# Mutating a nanobody interface with Bsl3606

The site on Bsl3606, a protein from Bradyrhizobium, posed a mixed chemical problem. Leucine, isoleucine and valine side chains offered nonpolar surface, but arginines and an aspartate lay beside them, so a binder had to cover the one while accommodating charges of both signs. All structures and outcomes here were computed, and binding was never measured.

Target sequence: MQNMARNRFEKVSEVQPDAITLLLKRDNDGASGSIVLPAAASRGRLTTDQISAQLPAQDAFRGAIRLANDVKLALVVCDPDGVWKSEWGDLYQPID

Starting nanobody (VHH): QVQLQESGGGLVQAGGSLRLSCAASGNVFSINSMGWYRQAPGKERELVASITSVAFTNYADSVKGRFTISRDNAKNTVYLQMNSLKPEDTAVYYCAAALRRGRGLDSYVNFRFDYWGQGTQVTVSS

The two are predicted to dock like this:
């Protein structure tokens, strides 16, 4: 099958220093997320980590994708609460 | 082609709180970032806080931990929650908006603002 590839994202347990990390969580108000761009990943353009305010999860995901594409960095996902939606793509963990 | 309307300023005692609002209208789809500046008598205008389209925030050192910027994209409105106010916070506060420009990282950390509100006075009495 080669005519449509789904987006695939690595699931991680914590913020990664060389990637954009989408941090997802679930609370009483629903699913939310934040976007982390570490200064270390900016190739000297930034002196401090960039961490977004909490956003509705859909907004966080869409913003993270746009940011990752624009700055040419991988997007990884930290999702301890199971917020991830299948229509966003595949979320995978490496097999030991 | 973007109009900015501030509200929420006023007189408050030291230690008090105020919440400023700034509603954007007109060609709001062009807006990438919004922020708050302030200017006290005899001083230059300074950045207080800014927030990008992906909600990256930036604060002046003098307000960190006391002020919080947020935005409601559905209302095209940015807010500045100001807590633990000091007489030194007395100033005219201006809402500002930046159009999308540049590529890559620059479109997410915009330092040039194109539109400004009329300003709202915040006065903190001792």
């Amino acid at each position: 099958m080669q005519n449509m590839a789904r987006n695939r994202f690595e699931k991680v347990s914590e913020v990664q220093p060389d990637a954009i990390t989408l941090l997802l969580k679930r609370d009483n108000d629903g699913a939310s997320g934040s976007i982390v761009l570490p200064a270390a990943a900016s190739r000297g353009r930034l002196t401090t980590d960039q961490i977004s305010a909490q956003l509705p999860a859909q907004d966080a995901f869409r913003g993270a994708i746009r940011l990752a594409n624009d700055v040419k960095l991988a997007l990884v996902v930290c999702d301890p609460d199971g917020v991830w939606k299948s229509e966003w793509g595949d979320l995978y963990q490496p097999i030991d | 082609q973007v109009q900015l309307q501030e509200s929420g300023g006023g007189l408050v005692q030291a230690g008090g709180s105020l919440r400023l609002s700034c509603a954007a209208s007109g060609n709001v789809f062009s807006i990438n970032s919004m922020g708050w500046y302030r200017q006290a008598p005899g001083k230059e205008r300074e950045l207080v806080a800014s927030i990008t389209s992906v909600a990256f925030t930036n604060y002046a050192d003098s307000v960190k931990g006391r002020f919080t910027i947020s935005r409601d994209n559905a209302k095209n409105t940015v807010y500045l929650q100001m807590n633990s106010l000091k007489p030194e916070d007395t100033a005219v506060y201006y809402c500002a908006a930046a159009l999308r420009r540049g590529r890559g990282l620059d479109s997410y950390v915009n330092f040039r603002f194109d539109y400004w509100g009329q300003g709202t006075q915040v006065t903190v009495s001792s």

Residues are numbered sequentially along each chain, without an antibody numbering scheme. The starting nanobody reached the site through its CDR2 and CDR3 loops. Each candidate carried mutations in the nanobody and was compared with the reference, the best design up to that point.

## Candidate 1: F56Y, S107H and Y108K

These mutations were expected to hurt binding severely. In the reference, CDR2 residue F56 lay against target I35, L37, Q50, I51, S52 and L67. In CDR3, Y108 covered target L67 and D70 and hydrogen-bonded to D70, while S107 had no stable contact. The candidate could not be placed reliably, so its contacts were unknown. A hydroxyl added in a largely nonpolar patch and the loss of the Y108 ring were both plausible costs.

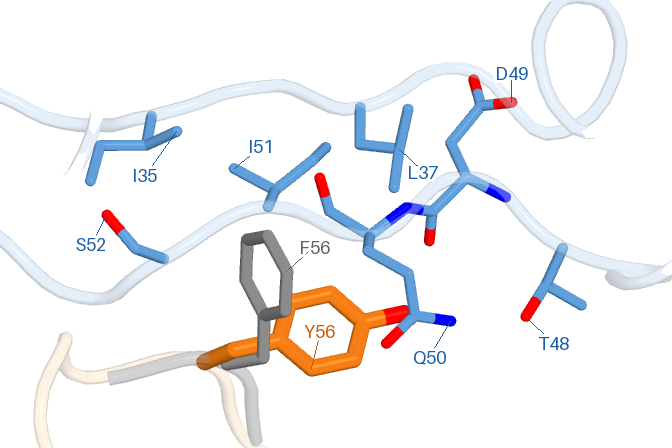
F56Y is overlaid on the reference pose near target I35, L37 and Q50, with old side chains gray, new ones orange and target residues blue. These views use one predicted model apiece and draw its polar contacts as dashes; the text goes by what most predictions agree on, which may be fewer bonds.

## Candidate 2: A55S and Y108I

The pair was predicted to hurt. Nanobody S55 kept alanine's backbone hydrogen bond to target A53 but lost its packing with target A53 and L55. I108 touched target Q50 and L67 and no longer engaged D70. Serine is more polar than alanine, and isoleucine has no side-chain hydrogen-bond donor, so either could have contributed.

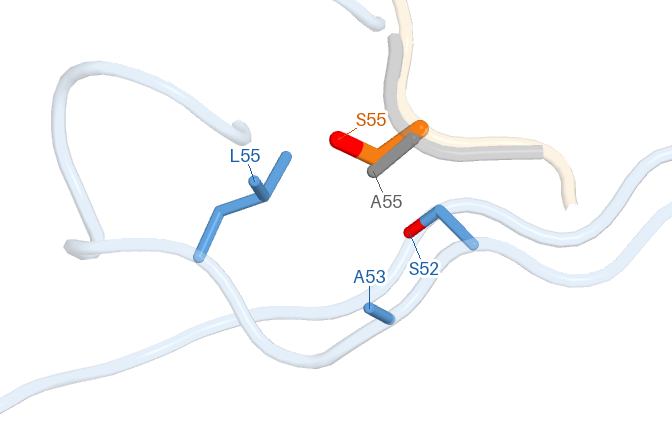
A55S is shown beside target S52, A53 and L55.

## Candidate 3: F56M, T57V and D106G

Little change in binding was expected from this set. M56 retained target I35, Q50 and S52 but gave up L37, I51 and L67. V57 lost threonine's faint contact with target I51, and G106 could not form aspartate's salt bridge to target R45. Meanwhile, nanobody L105 exchanged target L46 for L37 and S42, and V109 reached target R45, which may have offset the losses. The starting design remained the reference.

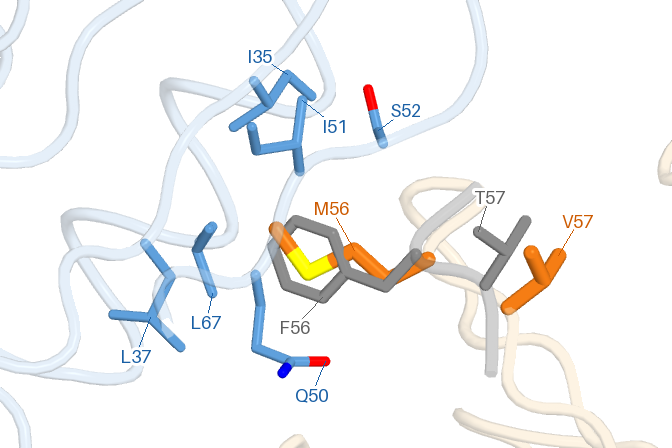
F56M and T57V are shown with target I35, L37, Q50, I51, S52 and L67.

## Candidate 4: F56T and Y108R

This combination was expected to hurt badly. It yielded no dependable pose. Threonine is probably too short to span the surface from target I35 to L67 as F56 did. Arginine might in principle pair with target D70, but it lacks the tyrosine ring that also covered L67.

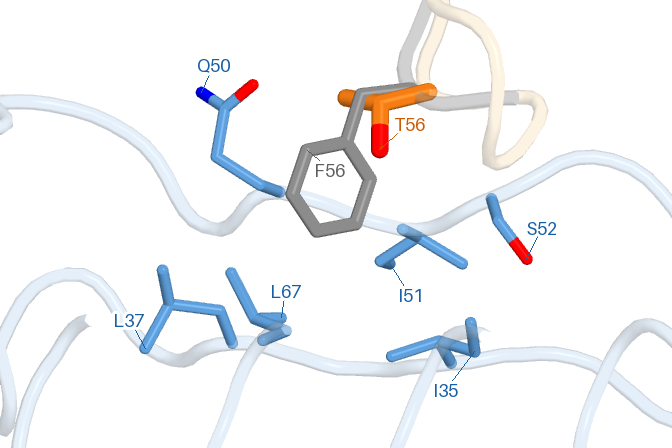
F56T is overlaid on the reference pose among target I35, L37, Q50, I51, S52 and L67.

## Candidate 5: S53D, T57M and L105W

These mutations were expected to help. In CDR2, S53 had only grazed target R66, whereas D53 formed a salt bridge with it. M57 traded a marginal contact with target I51 for packing against target A53. In CDR3, L105 had touched target R45, L46 and V71, and the larger W105 lay against L37, S42, R45, V71 and L73. Its broad indole ring appeared to suit this partly nonpolar surface.

Nanobody G104 also gained a backbone hydrogen bond to target D70, and Y108 reached V71. On the other hand, D106 lost its salt bridge to target R45, and nanobody R103 came near the similarly charged target K72. The gain could not be assigned to one mutation, and all three were carried forward in the new reference.

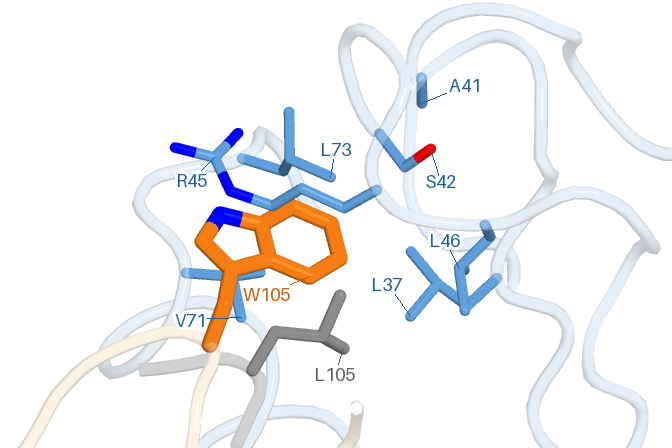
L105W is shown with target L37, S42, R45, L46, V71 and L73.

## Candidate 6: V54Y and F56T

Predicted binding was hurt severely. Nanobody V54 had rested against target I35 and G63, next to the patch covered by F56, but the candidate had no trustworthy placement. Tyrosine may have been too bulky so close to the target helix at G63, while threonine again removed the ring at position 56.

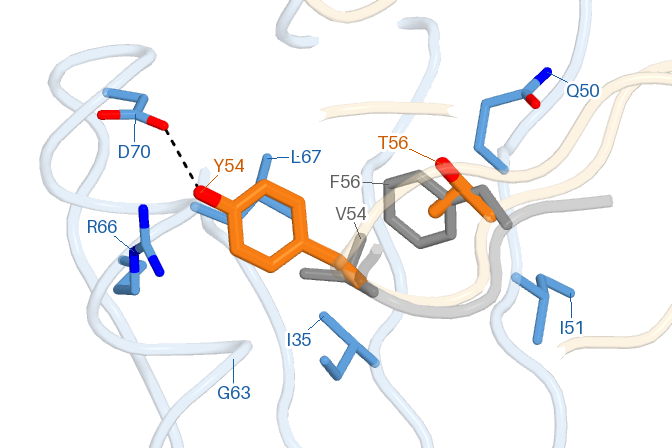
V54Y and F56T are shown with target I35, I51, G63, R66 and L67.

## Candidate 7: A55V and R100K

Despite their conservative chemistry, these mutations were expected to hurt greatly. K100 preserved arginine's salt bridge to target D70 and no longer crowded target R66. V55 still touched target L55 but lost both its packing and its backbone hydrogen bond with target A53, and nanobody V54 slipped off target I35. The branched valine may therefore have disturbed the fit of CDR2.

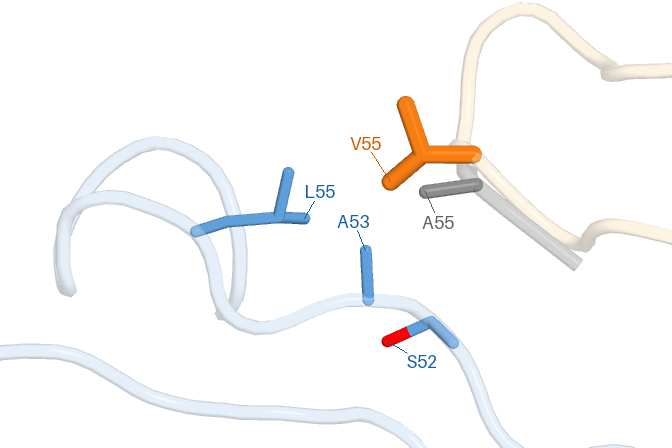
A55V is shown beside target S52, A53 and L55.

## Candidate 8: D53G and Y108F

Together these were predicted to hurt substantially. G53 lost aspartate's salt bridge to target R66 and offered no contact in its place. F108 stayed against target L67 and V71 but, lacking the hydroxyl, no longer engaged D70. Polar links were thus lost from both loops, and their separate costs were unresolved.

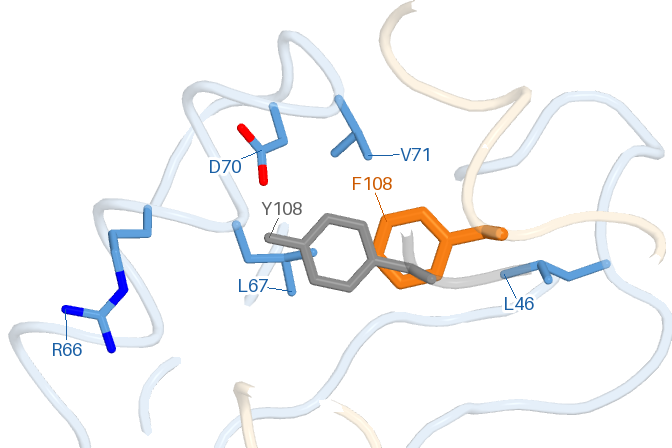
Y108F is shown with target L46, R66, L67, D70 and V71.

## Candidate 9: D53Y, M57Y and Y108R

The set was expected to hurt heavily. It replaced the nanobody residues that had paired with target R66, touched target A53 and hydrogen-bonded to target D70, respectively. No reliable complex emerged to show what the new side chains did, although Y108R had also been present in the similarly affected candidate 4.

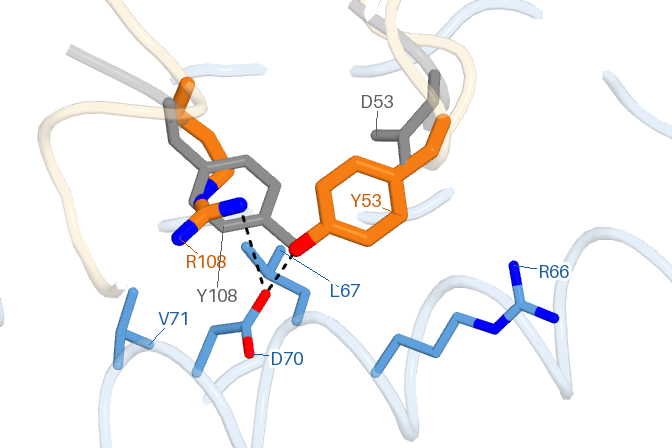
Y108R and D53Y are shown with target R66, L67, D70 and V71.

## Candidate 10: A55N, R103K and W105I

Binding was expected to be hurt considerably. I105 kept target S42, R45 and V71 but did not reach L37 or L73 as tryptophan had. R103 had formed a salt bridge with target D70 and a hydrogen bond to the backbone of target N69, and K103 made neither. N55 retained the backbone hydrogen bond to target A53 but lost the packing there. The returning salt bridge between nanobody D106 and target R45 evidently did not compensate.

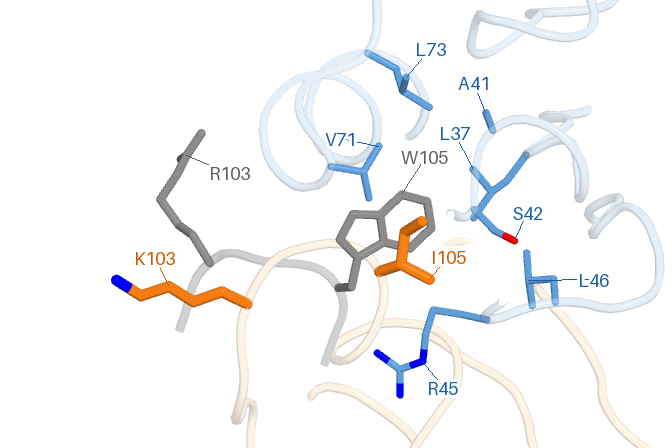
W105I and R103K are shown with target L37, S42, R45, L46, V71 and L73.

## Candidate 11: R103Y, G104R and Y108M

These CDR3 mutations were predicted to hurt. Y103 rested against target D70 without arginine's salt bridge, and R104 lost glycine's backbone hydrogen bond to the same residue. M108 touched target L37 instead of L67, D70 and V71. The common loss of polar bonds to D70 offered a likely explanation.

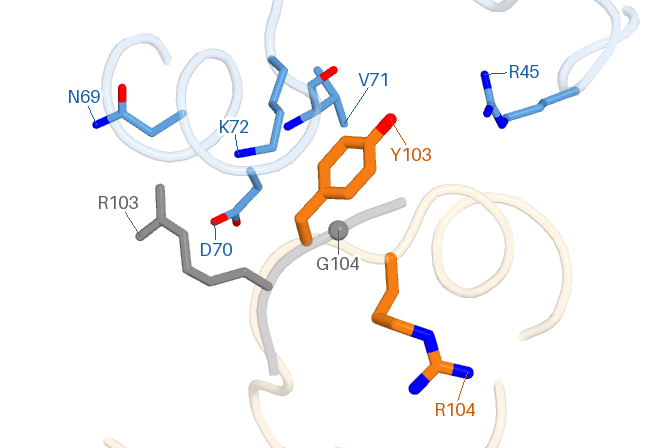
R103Y and G104R are shown with target R45, N69, D70, V71 and K72.

## Candidate 12: F56I, N58G and R103S

The expected effect was to hurt binding. Of phenylalanine's partners, I56 kept only target L37 and S52, and nanobody V54 lost target I35. S103 gave up arginine's bonds to target N69 and D70, while position 58 had no stable contact before or after. Isoleucine, though nonpolar, appeared to cover this patch less well than a flat ring.

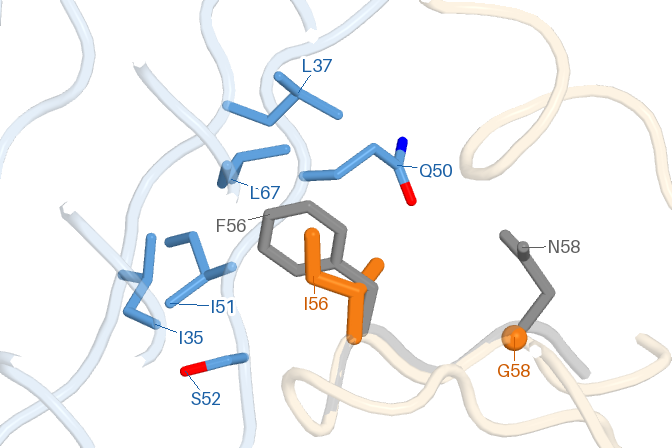
F56I and N58G are shown with target I35, L37, Q50, I51, S52 and L67.

## Candidate 13: F56M, R103I and Y108S

This candidate's mutations were expected to hurt sharply. M56 lost target L37 and L67, I103 touched target D70 without pairing with its charge, and S108 only brushed the L67, D70 and V71 surface that tyrosine had covered. Because F56M had been tolerated alongside other mutations in candidate 3, the CDR3 changes were the likelier cause.

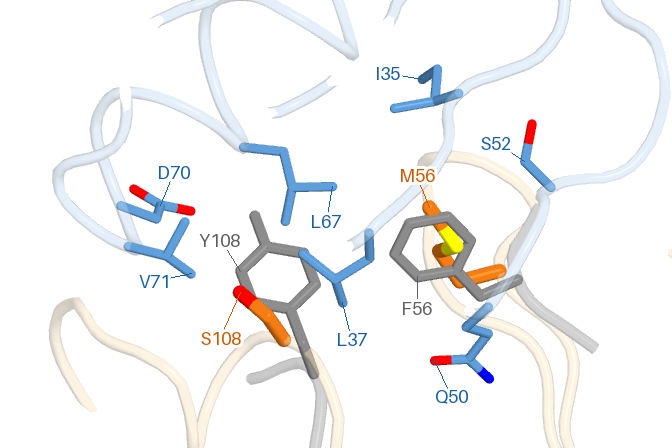
F56M and Y108S are shown with target I35, L37, Q50, S52, L67, D70 and V71.

## Candidate 14: A55P, G104N and Y108F

These were predicted to hurt by a wide margin. N104 kept the backbone hydrogen bond to target D70, and F108 kept tyrosine's packing but not its hydrogen bond. P55, which has no backbone NH, lost the hydrogen bond to target A53. Nanobody D53, V54 and M57 also lost target R66, G63 and A53, respectively, suggesting that proline had displaced CDR2.

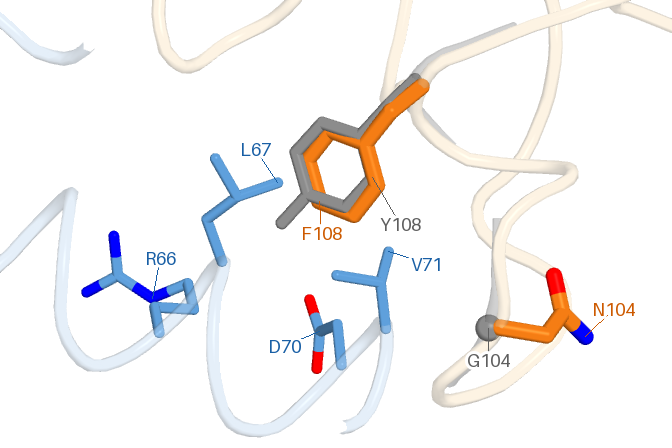
Y108F and G104N are shown with target R66, L67, D70 and V71.

## Candidate 15: D53Y and R100N

The pair was expected to help. Y53 replaced the salt bridge to target R66 with packing, a contact that suits an aromatic ring and arginine's flat guanidinium group. N100 had no stable contact, losing arginine's salt bridge to target D70 but also its unfavorable proximity to R66. CDR1 residue N32 gained a hydrogen bond to R66, and nanobody R101 settled against R66 despite their like charges.

Nanobody R103 no longer crowded target K72, while G104 lost its backbone bond to target D70. The rearrangement around R66 may have outweighed the losses. Both mutations entered the new reference, and their success suggested that D53Y alone did not explain candidate 9.

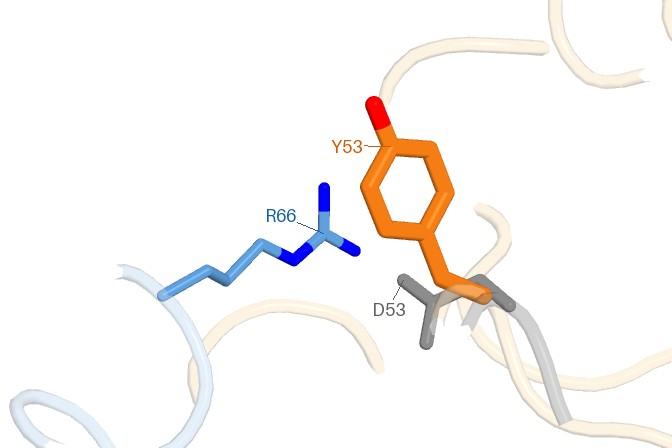
D53Y is shown beside target R66.

## Candidate 16: Y53W and R101F

These mutations were expected to hurt markedly. W53 kept tyrosine's contact with target R66 and added G63, while F101 lost arginine's packing against R66 along with the charge repulsion. The contacts did not readily explain so large a drop, and the reference was retained.

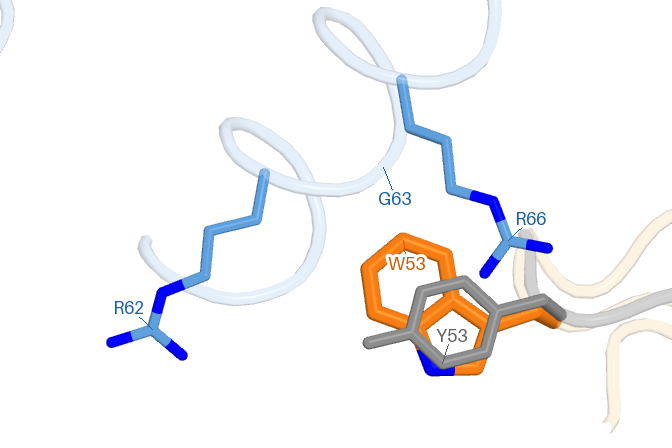
Y53W is shown with target R62, G63 and R66.

## The resulting design

Candidate 15 was the best overall, differing from the start by S53Y, T57M, R100N and L105W. Its interface was modelled with confidence, and its predicted binding was far better than that of the starting nanobody.

Final sequence: QVQLQESGGGLVQAGGSLRLSCAASGNVFSINSMGWYRQAPGKERELVASITYVAFMNYADSVKGRFTISRDNAKNTVYLQMNSLKPEDTAVYYCAAALNRGRGWDSYVNFRFDYWGQGTQVTVSS

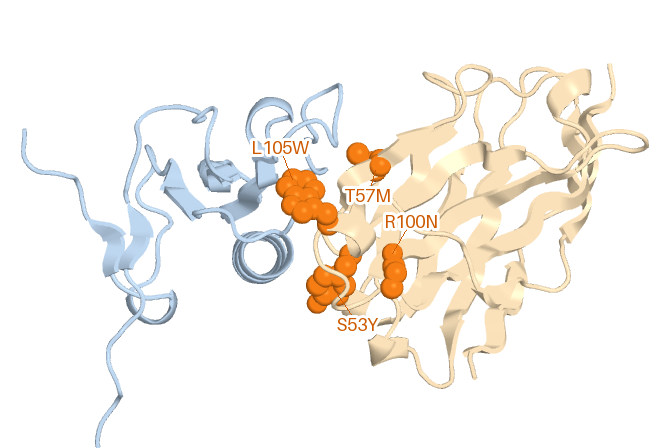
The whole final complex is shown with the target pale blue, the nanobody pale orange and side chains that differ from the start as orange spheres.

## What the predictions favored

Because mutations were always combined, preferences at single positions remained inferences. In CDR2, the predictions favored a compact V54 against target I35 and G63, and a small A55 with its backbone bonded to target A53. F56 covered the patch around target I35, L37 and L67, with M57 nearby on target A53. Methionine at 56 was tolerated in one setting, whereas candidates with tyrosine, threonine or isoleucine there fared worse, as did every candidate that replaced A55.

In CDR3, the predictions favored a large aromatic residue at 105, where tryptophan spanned target L37, S42, R45, L46, V71 and L73. They also favored Y108, whose ring covered target L67 and V71 and which hydrogen-bonded to D70. Every candidate that replaced it was expected to hurt, even with phenylalanine.

Target R66 was best accommodated by packing from Y53 and R101 and a hydrogen bond from N32, with a neutral residue at 100. Salt bridges from positions 53, 100 and 106 could be given up. The changes to avoid, on these predictions, were those that reduced nonpolar coverage at 56 or 105, disturbed the backbone pairing at 55, or removed the tyrosine at 108.